Client: How can a helical minibinder grip a loop-rich site that mixes greasy side chains, acidic groups and exposed backbone? The target is a bacterial VOC domain-containing protein.

Target sequence: MPKIVGIGGVFFKAADPVGLAEWYEKHLGIDDLHKSVWQQQAGATIFGPFSENTDYFGRAGQQWMINFRVDDLDGFISSLTASGITVETRTEWDSEVGRFARIHDPEGNPVELWEPTKEQPASDDITSGA

Starting binder: SVLYLMAYGAYAYAQILGQGGLSPEERRAVKEVLNAVMKAVRKGRSREEVERVIEELARETPVPAAKELLAMLREAARRL

Co-folded model of the target and the binder:
């Protein structure tokens, strides 16, 4: 049986596609497609439709939101803030599933950053082997 | 897997928060049940134990949004 093996791309409209691609590369490390292709690390990807009535994406009419898995949320918060980007955090977002931050790109699109909580070791992954 | 259930938990929680109309107390109750289930998941508890935790929490909480989250988590837990 044929199957989908992954997301090959995320495409969205922009008023300034060149400038927007440069912004994502500069601040989030997402390779600018005019230079190279971004090679992401393996991991779970949520493909999650939300209710049409959700306000989770923020502004009215916003139909989508990209969630990036990050390895060091505090580091990203620090660097983005130093670059003059407003980083939103809320206590209610943090839980046993991870920590989250929200930013907006120069065109107002919401971007969610997620640092998943590490799995509790029932066995140490470094020493468990196979 | 643990990562699957934690990712699903993040999604389910965002869905509940995105409905709107919850008081701060109701949002706290939703997060409390999420955390209790996810602690069991992160510790590698069996599917049966995770389902038992979900059932106990569903009986105990009076908050409809927390019951809704628990129903979503129960469905996902079948995949452990």
């Amino acid at each position: 049986m044929p199957k989908i093996v992954g997301i090959g791309g995320v495409f969205f409209k922009a008023a300034d596609p060149v400038g927007l691609a440069e912004w994502y590369e500069k601040h989030l490390g997402i390779d600018d497609l005019h230079k190279s292709v971004w090679q992401q690390q393996a991991g779970a990807t949520i493909f999650g439709p939300f209710s049409e009535n959700t306000d989770y994406f923020g502004r009215a009419g916003q139909q989508w939101m990209i969630n990036f898995r990050v390895d060091d949320l505090d580091g990203f918060i620090s660097s983005l803030t130093a670059s003059g980007i407003t980083v939103e955090t809320r206590t209610e977002w943090d839980s046993e599933v991870g920590r989250f931050a929200r930013i907006h790109d120069p065109e107002g699109n919401p971007v969610e950053l997620w640092e998943p909580t590490k799995e509790q070791p029932a066995s140490d992954d470094i020493t468990s082997g196979a | 897997s643990v990562l699957y259930l934690m990712a699903y938990g993040a999604y389910a929680y965002a869905q509940i928060l995105g409905q709107g109309g919850l008081s701060p107390e109701e949002r706290r109750a939703v997060k409390e049940v999420l955390n209790a289930v996810m602690k069991a998941v992160r510790k590698g508890r069996s599917r049966e134990e995770v389902e038992r935790v979900i059932e106990e929490l569903a009986r105990e909480t009076p908050v409809p949004a927390a019951k809704e989250l628990l129903a979503m988590l129960r469905e996902a837990a079948r995949r452990l």

Consultant: It must cover the hydrophobic patches while giving the polar groups partners. Every structure and effect here is computed, not measured. Each mutant builds on the incumbent, the best design so far. Residues we cite up to 43 are the binder's; those from 44 upward are the target's.

Client: Take Val2 to Lys with Gly18 to Asn. Val2 touches target Glu119, and Gly18 hydrogen-bonds to Asp55, backbone to backbone. How does this stack up against the start?

Consultant: Far behind in predicted binding. Lys2 forms a salt bridge with Glu119 and Asn18 meets Tyr56, but the Asp55 bond and Gln15's bonds to the target backbone vanish. A side chain at 18 may prevent a close approach.

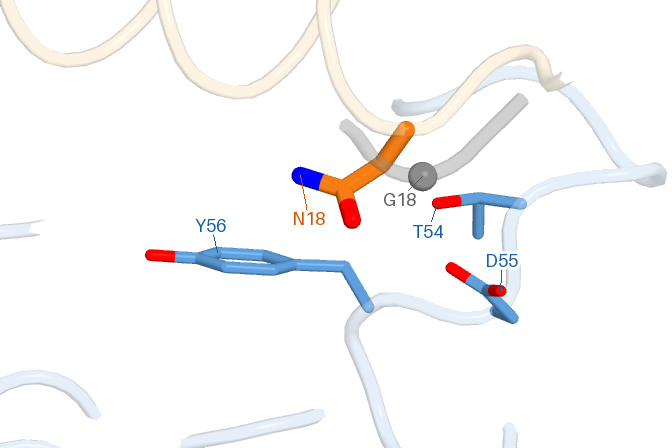
Gly18 to Asn near Thr54, Asp55 and Tyr56, with old side chains gray, new ones orange and target residues blue. The close-ups each come from a single predicted structure, whose polar contacts are dashed; a bond that most other predictions lack is treated as absent in the text.

Client: Tell me whether Val2 to Phe with Arg27 to Tyr gains or loses affinity. Val2 touches Glu119; Arg27 pairs with Glu92.

Consultant: Neither, as modelled, so the start stays. Phe2 lies along Thr117 to Glu119, while Tyr27 finds no lasting partner. The extra packing may offset the lost salt bridge.

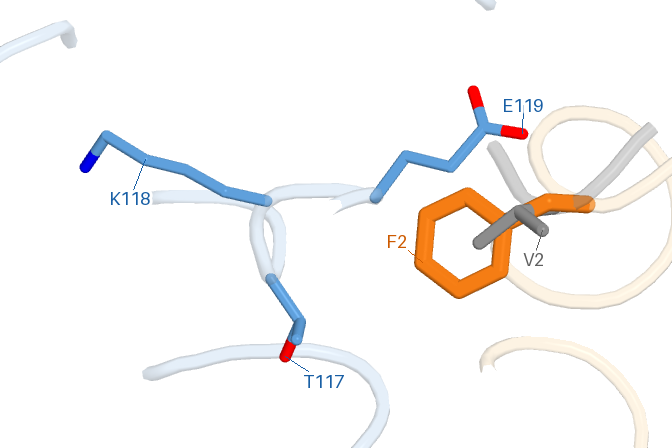
Val2 to Phe beside Thr117, Lys118 and Glu119.

Client: What does Ala12 to Phe with Lys39 to Arg do? Ala12 makes no stable target contact; Lys39 rests against Glu96.

Consultant: It strengthens predicted binding and becomes the incumbent. Arg39 adds a salt bridge to Glu96, Phe12 stays off the target, and Ala10 now meets Trp114. The charge pair may help, but neither substitution is isolated.

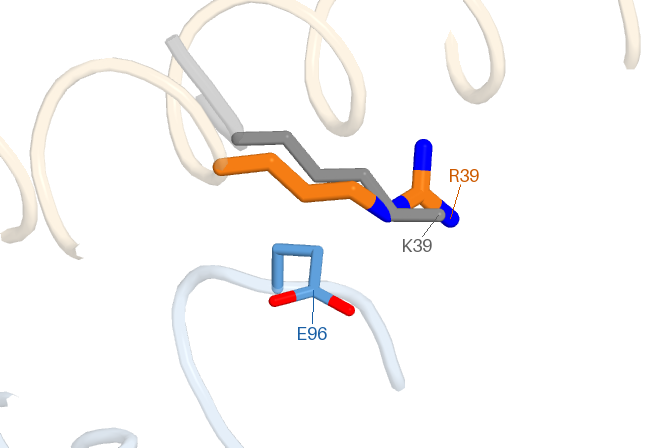
Lys39 to Arg beside Glu96.

Client: Leu34 touches Val97, and Asn35 bonds to Glu96's backbone. Is Leu34 to Tyr with Asn35 to His predicted to bind more strongly?

Consultant: No, far more weakly. No reliable bound arrangement emerges, so contacts cannot explain it. Two rings may be too bulky against this loop.

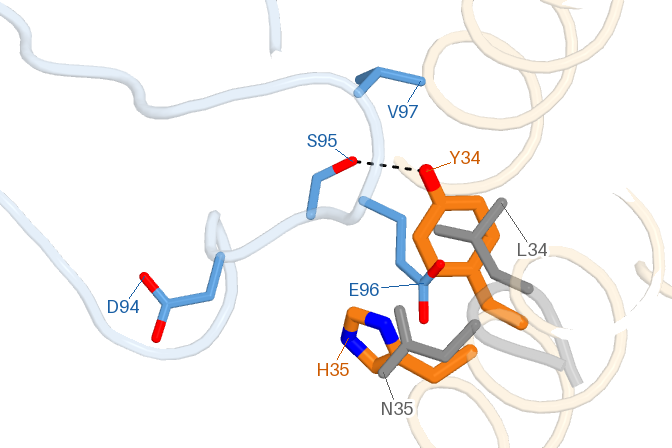
Leu34 to Tyr and Asn35 to His near Asp94, Ser95, Glu96 and Val97.

Client: Now Leu3 to Ser, Tyr4 to Asp and Met6 to Lys. Leu3 touches Pro116, Tyr4 grazes Ala44, and Met6 contacts Val97, Pro116 and Thr117. How does this mutant compare?

Consultant: It is predicted ahead, and all three carry forward. Ser3 and Asp4 contribute little contact. Lys6 lies against Val97, Trp114 and Pro116, bonds to Thr117's backbone and pairs with Glu119. Its greasy stem and charged tip plausibly suit this mixed surface.

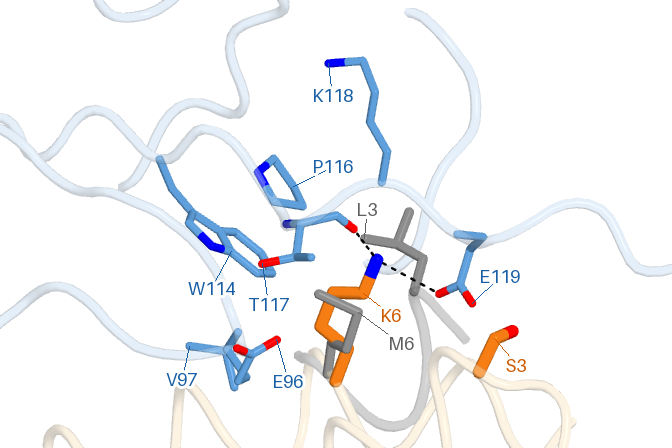
Met6 to Lys and Leu3 to Ser near Val97, Trp114, Pro116, Thr117 and Glu119.

Client: Ala10 touches Val97 and Trp114; Ala14 touches Phe50 and Tyr56. Does Ala10 to Arg with Ala14 to Ile gain or lose affinity?

Consultant: It loses heavily in the prediction. Arg10 reaches Phe100 and pairs with Glu112, and Ile14 keeps both aromatic partners, but Gly18 releases Asp55. The added bulk may shift the first helix.

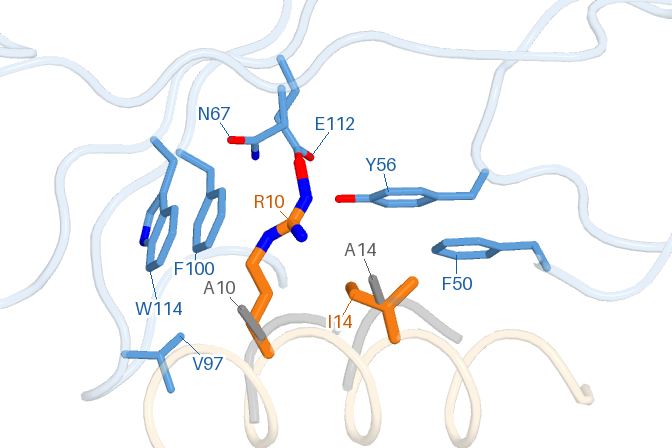
Ala10 to Arg and Ala14 to Ile near Phe50, Tyr56, Val97, Phe100 and Glu112.

Client: What does Lys6 to Phe with Gly18 to Ser do? Lys6 holds Thr117, Glu119 and the neighboring hydrophobic patch; Gly18 holds Asp55.

Consultant: It weakens computed binding. Phe6 only brushes the target, and a phenyl ring cannot replace lysine's polar bonds. Ser18 trades Asp55 for a Thr54 hydrogen bond and Tyr56 contact. Either change could be responsible.

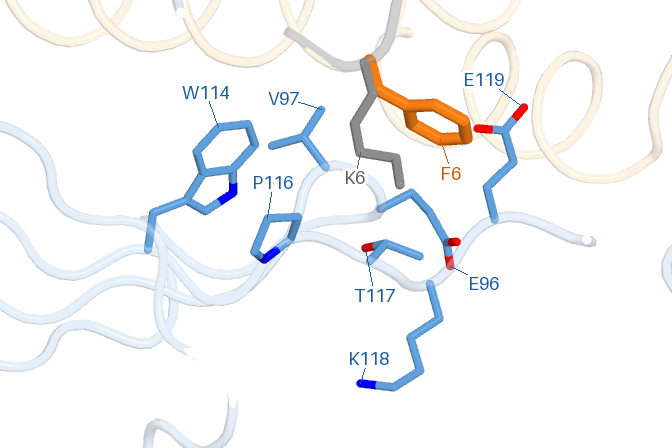
Lys6 to Phe near Val97, Trp114, Thr117 and Glu119.

Client: Ser3 skims Glu119, and Ala14 sits against Phe50 and Tyr56. Is Ser3 to Pro with Ala14 to Lys predicted to bind more strongly?

Consultant: No, it appears comparable and is not kept. Pro3 loses touch. Lys14 threads among Phe50, Tyr56, Trp93 and Phe100, hydrogen-bonding to Tyr56 and pairing with Glu112. A flexible chain seems to fit, though burying its charge may cancel the benefit.

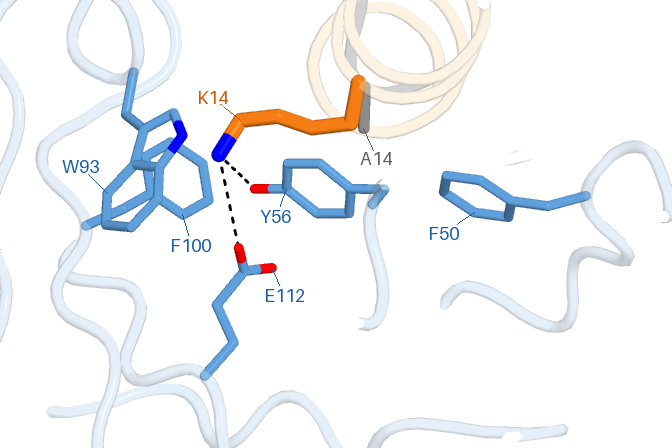
Ala14 to Lys among Phe50, Tyr56, Trp93, Phe100 and Glu112.

Client: How does Val2 to Leu with Met38 to Ile stack up? Val2 is now off the target; Met38 contacts Glu96 and Val97.

Consultant: Ahead in the prediction, making it the incumbent. Leu2 remains uninvolved and Ile38 keeps the same partners, while Arg42 gains Thr117 contact and bonds to the Lys118 and Gln120 backbone. Perhaps the stiffer isoleucine settles the second helix.

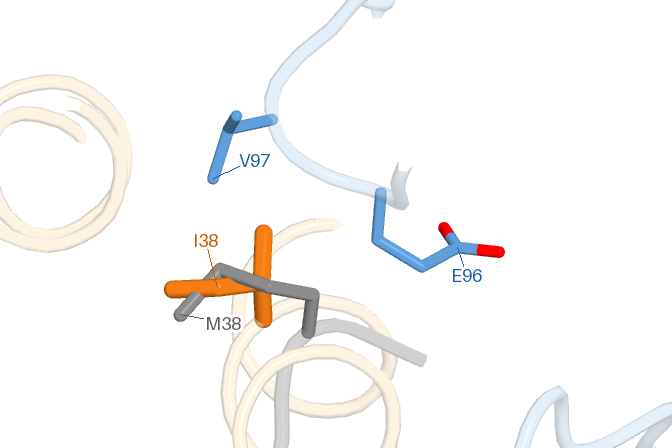
Met38 to Ile beside Glu96 and Val97.

Client: Gln15 touches Phe50, and Arg39 pairs with Glu96. Tell me whether Gln15 to Glu with Arg39 to Lys gains or loses affinity.

Consultant: Neither; predicted affinity is about unchanged, so the incumbent stays. Glu15 keeps Phe50 and bonds to Ser51's backbone. Lys39 touches Glu96 without the salt bridge, which therefore looks dispensable here.

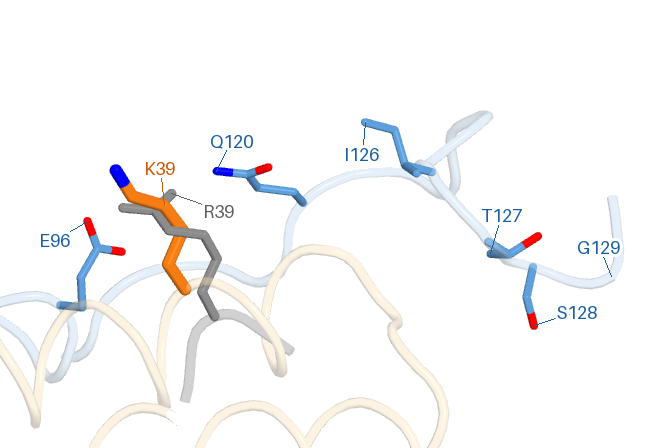
Arg39 to Lys near Glu96 and Gln120.

Client: What about Arg39 to Asp with Val41 to Leu? Arg39 has that Glu96 pairing, and Val41 grazes Glu119.

Consultant: Modelled binding weakens sharply. Neither new residue holds the target, Lys6 loses its salt bridge, and Arg42 releases Thr117 and Lys118. Acidic Glu96 probably repels the aspartate, though Leu41 may share the blame.

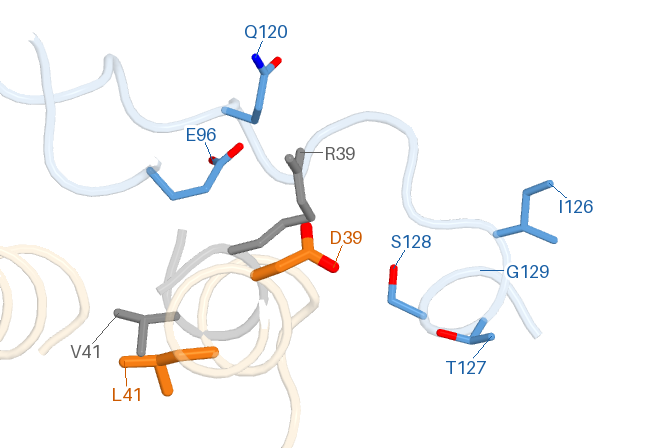
Arg39 to Asp and Val41 to Leu near Glu96 and Gln120.

Client: Is Leu34 to Phe with Arg39 to Lys predicted to bind more strongly? The old residues meet Val97 and Glu96, respectively.

Consultant: No, more weakly. Phe34 adds Ser95 contact, but Lys31 loses Ser95, and Lys6 loses Val97 and its Thr117 bond. Lys39 still touches Glu96 and was tolerated earlier, so I suspect crowding by the ring.

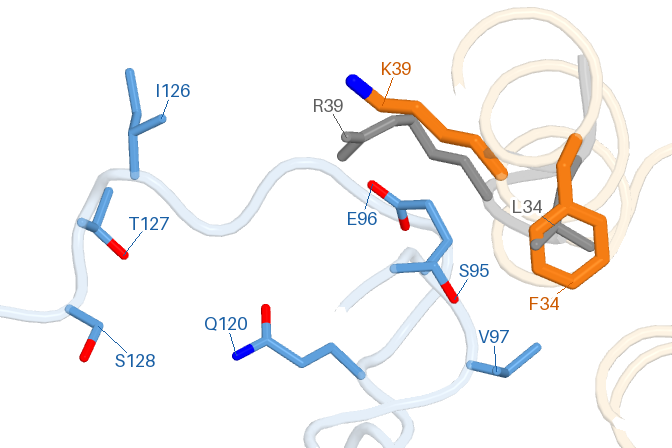
Leu34 to Phe and Arg39 to Lys near Ser95, Glu96 and Val97.

Client: Consider Asp4 to Ser, Ala10 to Arg and Ala14 to Ile. Asp4 brushes Ala44, Ala10 touches Val97, and Ala14 meets Phe50 and Tyr56. Where does this mutant stand?

Consultant: Far behind, by prediction. Ser4 is out of contact and Ile14 keeps its partners. Arg10 bonds to Tyr56, Trp93's backbone and Glu112. Those contacts don't explain the drop; crowding or charge burial might.

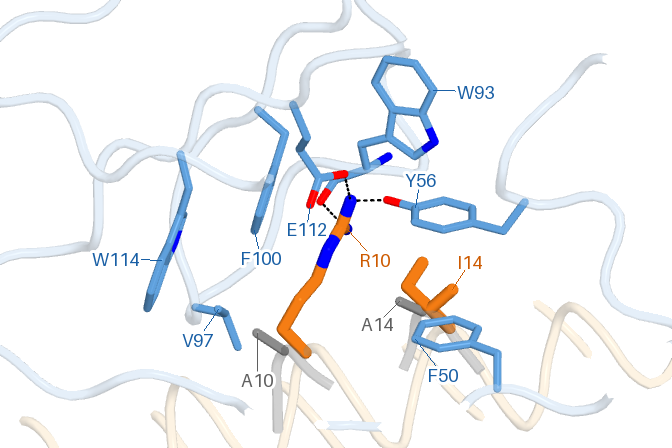
Ala10 to Arg and Ala14 to Ile near Phe50, Tyr56, Trp93, Phe100 and Glu112.

Client: Does Ala10 to Val with Arg42 to Glu gain or lose affinity? Ala10 touches Val97; Arg42 links Glu96 with Thr117, Lys118 and Gln120.

Consultant: It loses predicted affinity. Val10 adds Ile46, Phe100 and Trp114 contacts. Glu42 bonds to Thr117 but gives up the other links and sits near Glu96, making repulsion a likely cause.

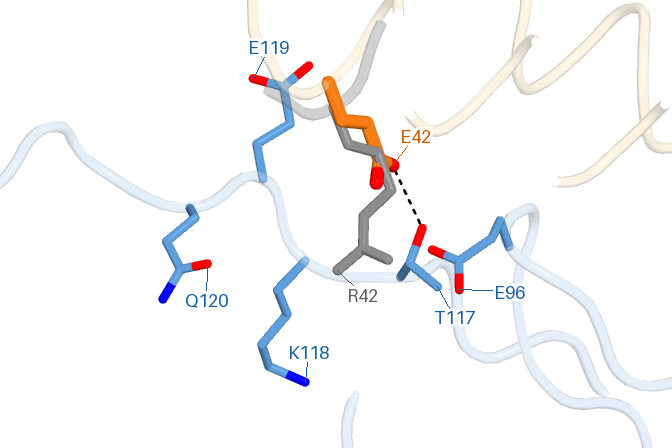
Arg42 to Glu near Glu96, Thr117, Lys118 and Gln120.

Client: Leu17 lightly touches Asp55, Glu92 and Trp93, while Arg39 pairs with Glu96. What does Leu17 to Ala with Arg39 to Lys do?

Consultant: It greatly weakens computed binding. Ala17 loses contact, Lys39 merely touches Glu96, and Arg27's bridge to Glu92 breaks. Since lysine can be tolerated, Leu17 probably matters, perhaps by bracing its neighbors.

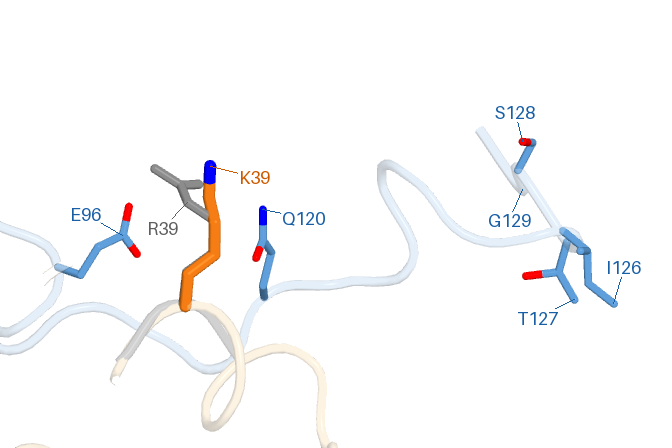
Arg39 to Lys near Glu96 and Gln120.

Client: Is Leu17 to Ile, Gly18 to Ser and Lys43 to Glu predicted to bind more strongly? Leu17 has those light contacts, Gly18 bonds to Asp55, and Lys43 skims Gln120.

Consultant: No, more weakly. Ile17 rests on Glu92, Glu43 still skims Gln120, and Ser18 again swaps Asp55 for Thr54 and Tyr56. That recurring loss suggests glycine fits best, though it is never changed alone.

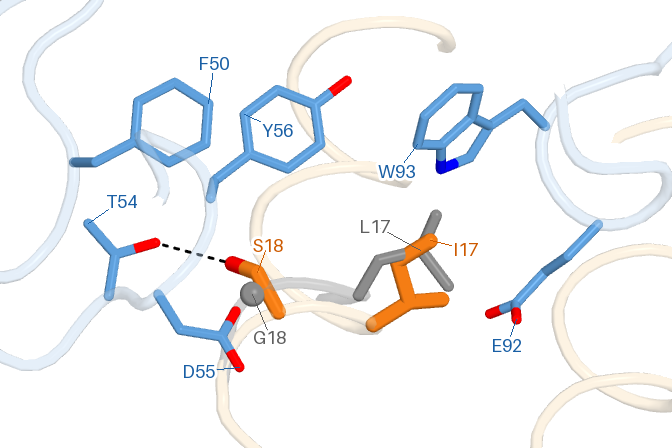
Leu17 to Ile and Gly18 to Ser near Thr54, Asp55, Tyr56 and Glu92.

Client: How does Gln15 to Leu with Arg39 to Lys compare? Gln15 touches Phe50; Arg39 pairs with Glu96.

Consultant: Roughly level in the prediction, so it is not adopted. Leu15 keeps Phe50, and Lys39 keeps Glu96 without the bridge. Position 15 apparently accepts polar or greasy chains.

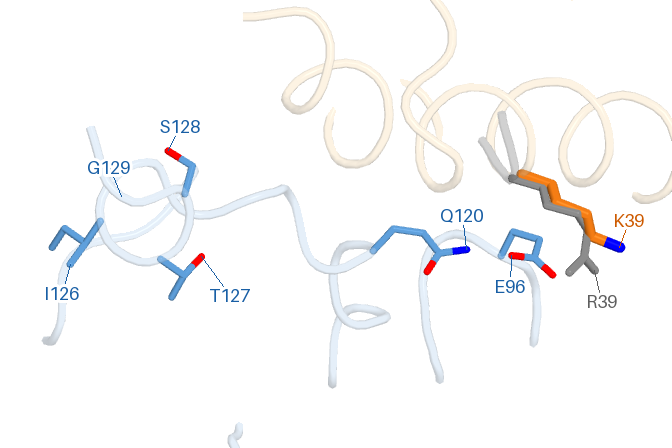
Arg39 to Lys near Glu96 and Gln120.

Client: Ala14 touches Phe50 and Tyr56, and Arg27 pairs with Glu92. Tell me whether Ala14 to Val with Arg27 to Ile gains or loses affinity.

Consultant: It is expected to lose a great deal. Val14 keeps both partners; Ile27 only grazes Glu92. Losing that bridge was tolerated with Tyr27, so I suspect Val14. Like isoleucine, and unlike lysine, it branches next to the backbone, which may fit poorly here.

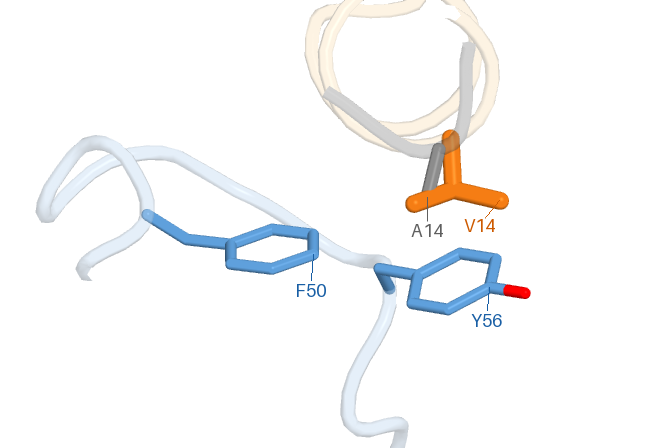
Ala14 to Val beside Phe50 and Tyr56.

Client: Which design is best overall?

Consultant: The incumbent carrying Leu2, Ser3, Asp4, Lys6, Phe12, Ile38 and Arg39. Its predicted binding is far better than the start's, with a confidently modelled interface.

Final binder: SLSDLKAYGAYFYAQILGQGGLSPEERRAVKEVLNAVIRAVRKGRSREEVERVIEELARETPVPAAKELLAMLREAARRL

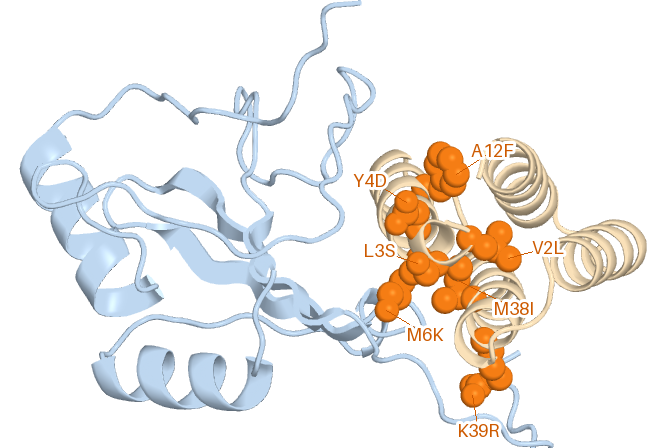
The whole final complex, with the target pale blue, the binder pale orange and side chains differing from the start as orange spheres.

Client: So what does this target want?

Consultant: On the first helix, the predictions favor Lys6 reaching Thr117 and Glu119, small residues at 10 and 14, Leu17, and Gly18 against Asp55. Ala7 and Tyr11, never varied, cover Ile46, with Tyr11 extending to Phe50.

On the second, they favor aliphatic Leu34 and Ile38 against Val97, Lys31 and Asn35 bonding to loop backbone, and positive side chains at 39 and 42 facing Glu96.

They disfavor acids near Glu96, rings at 6 or 34, valine or isoleucine at 14, arginine at 10 alongside Ile14, shrinking Leu17, and side chains at 18. Because the substitutions come in groups, each single-position preference is an inference.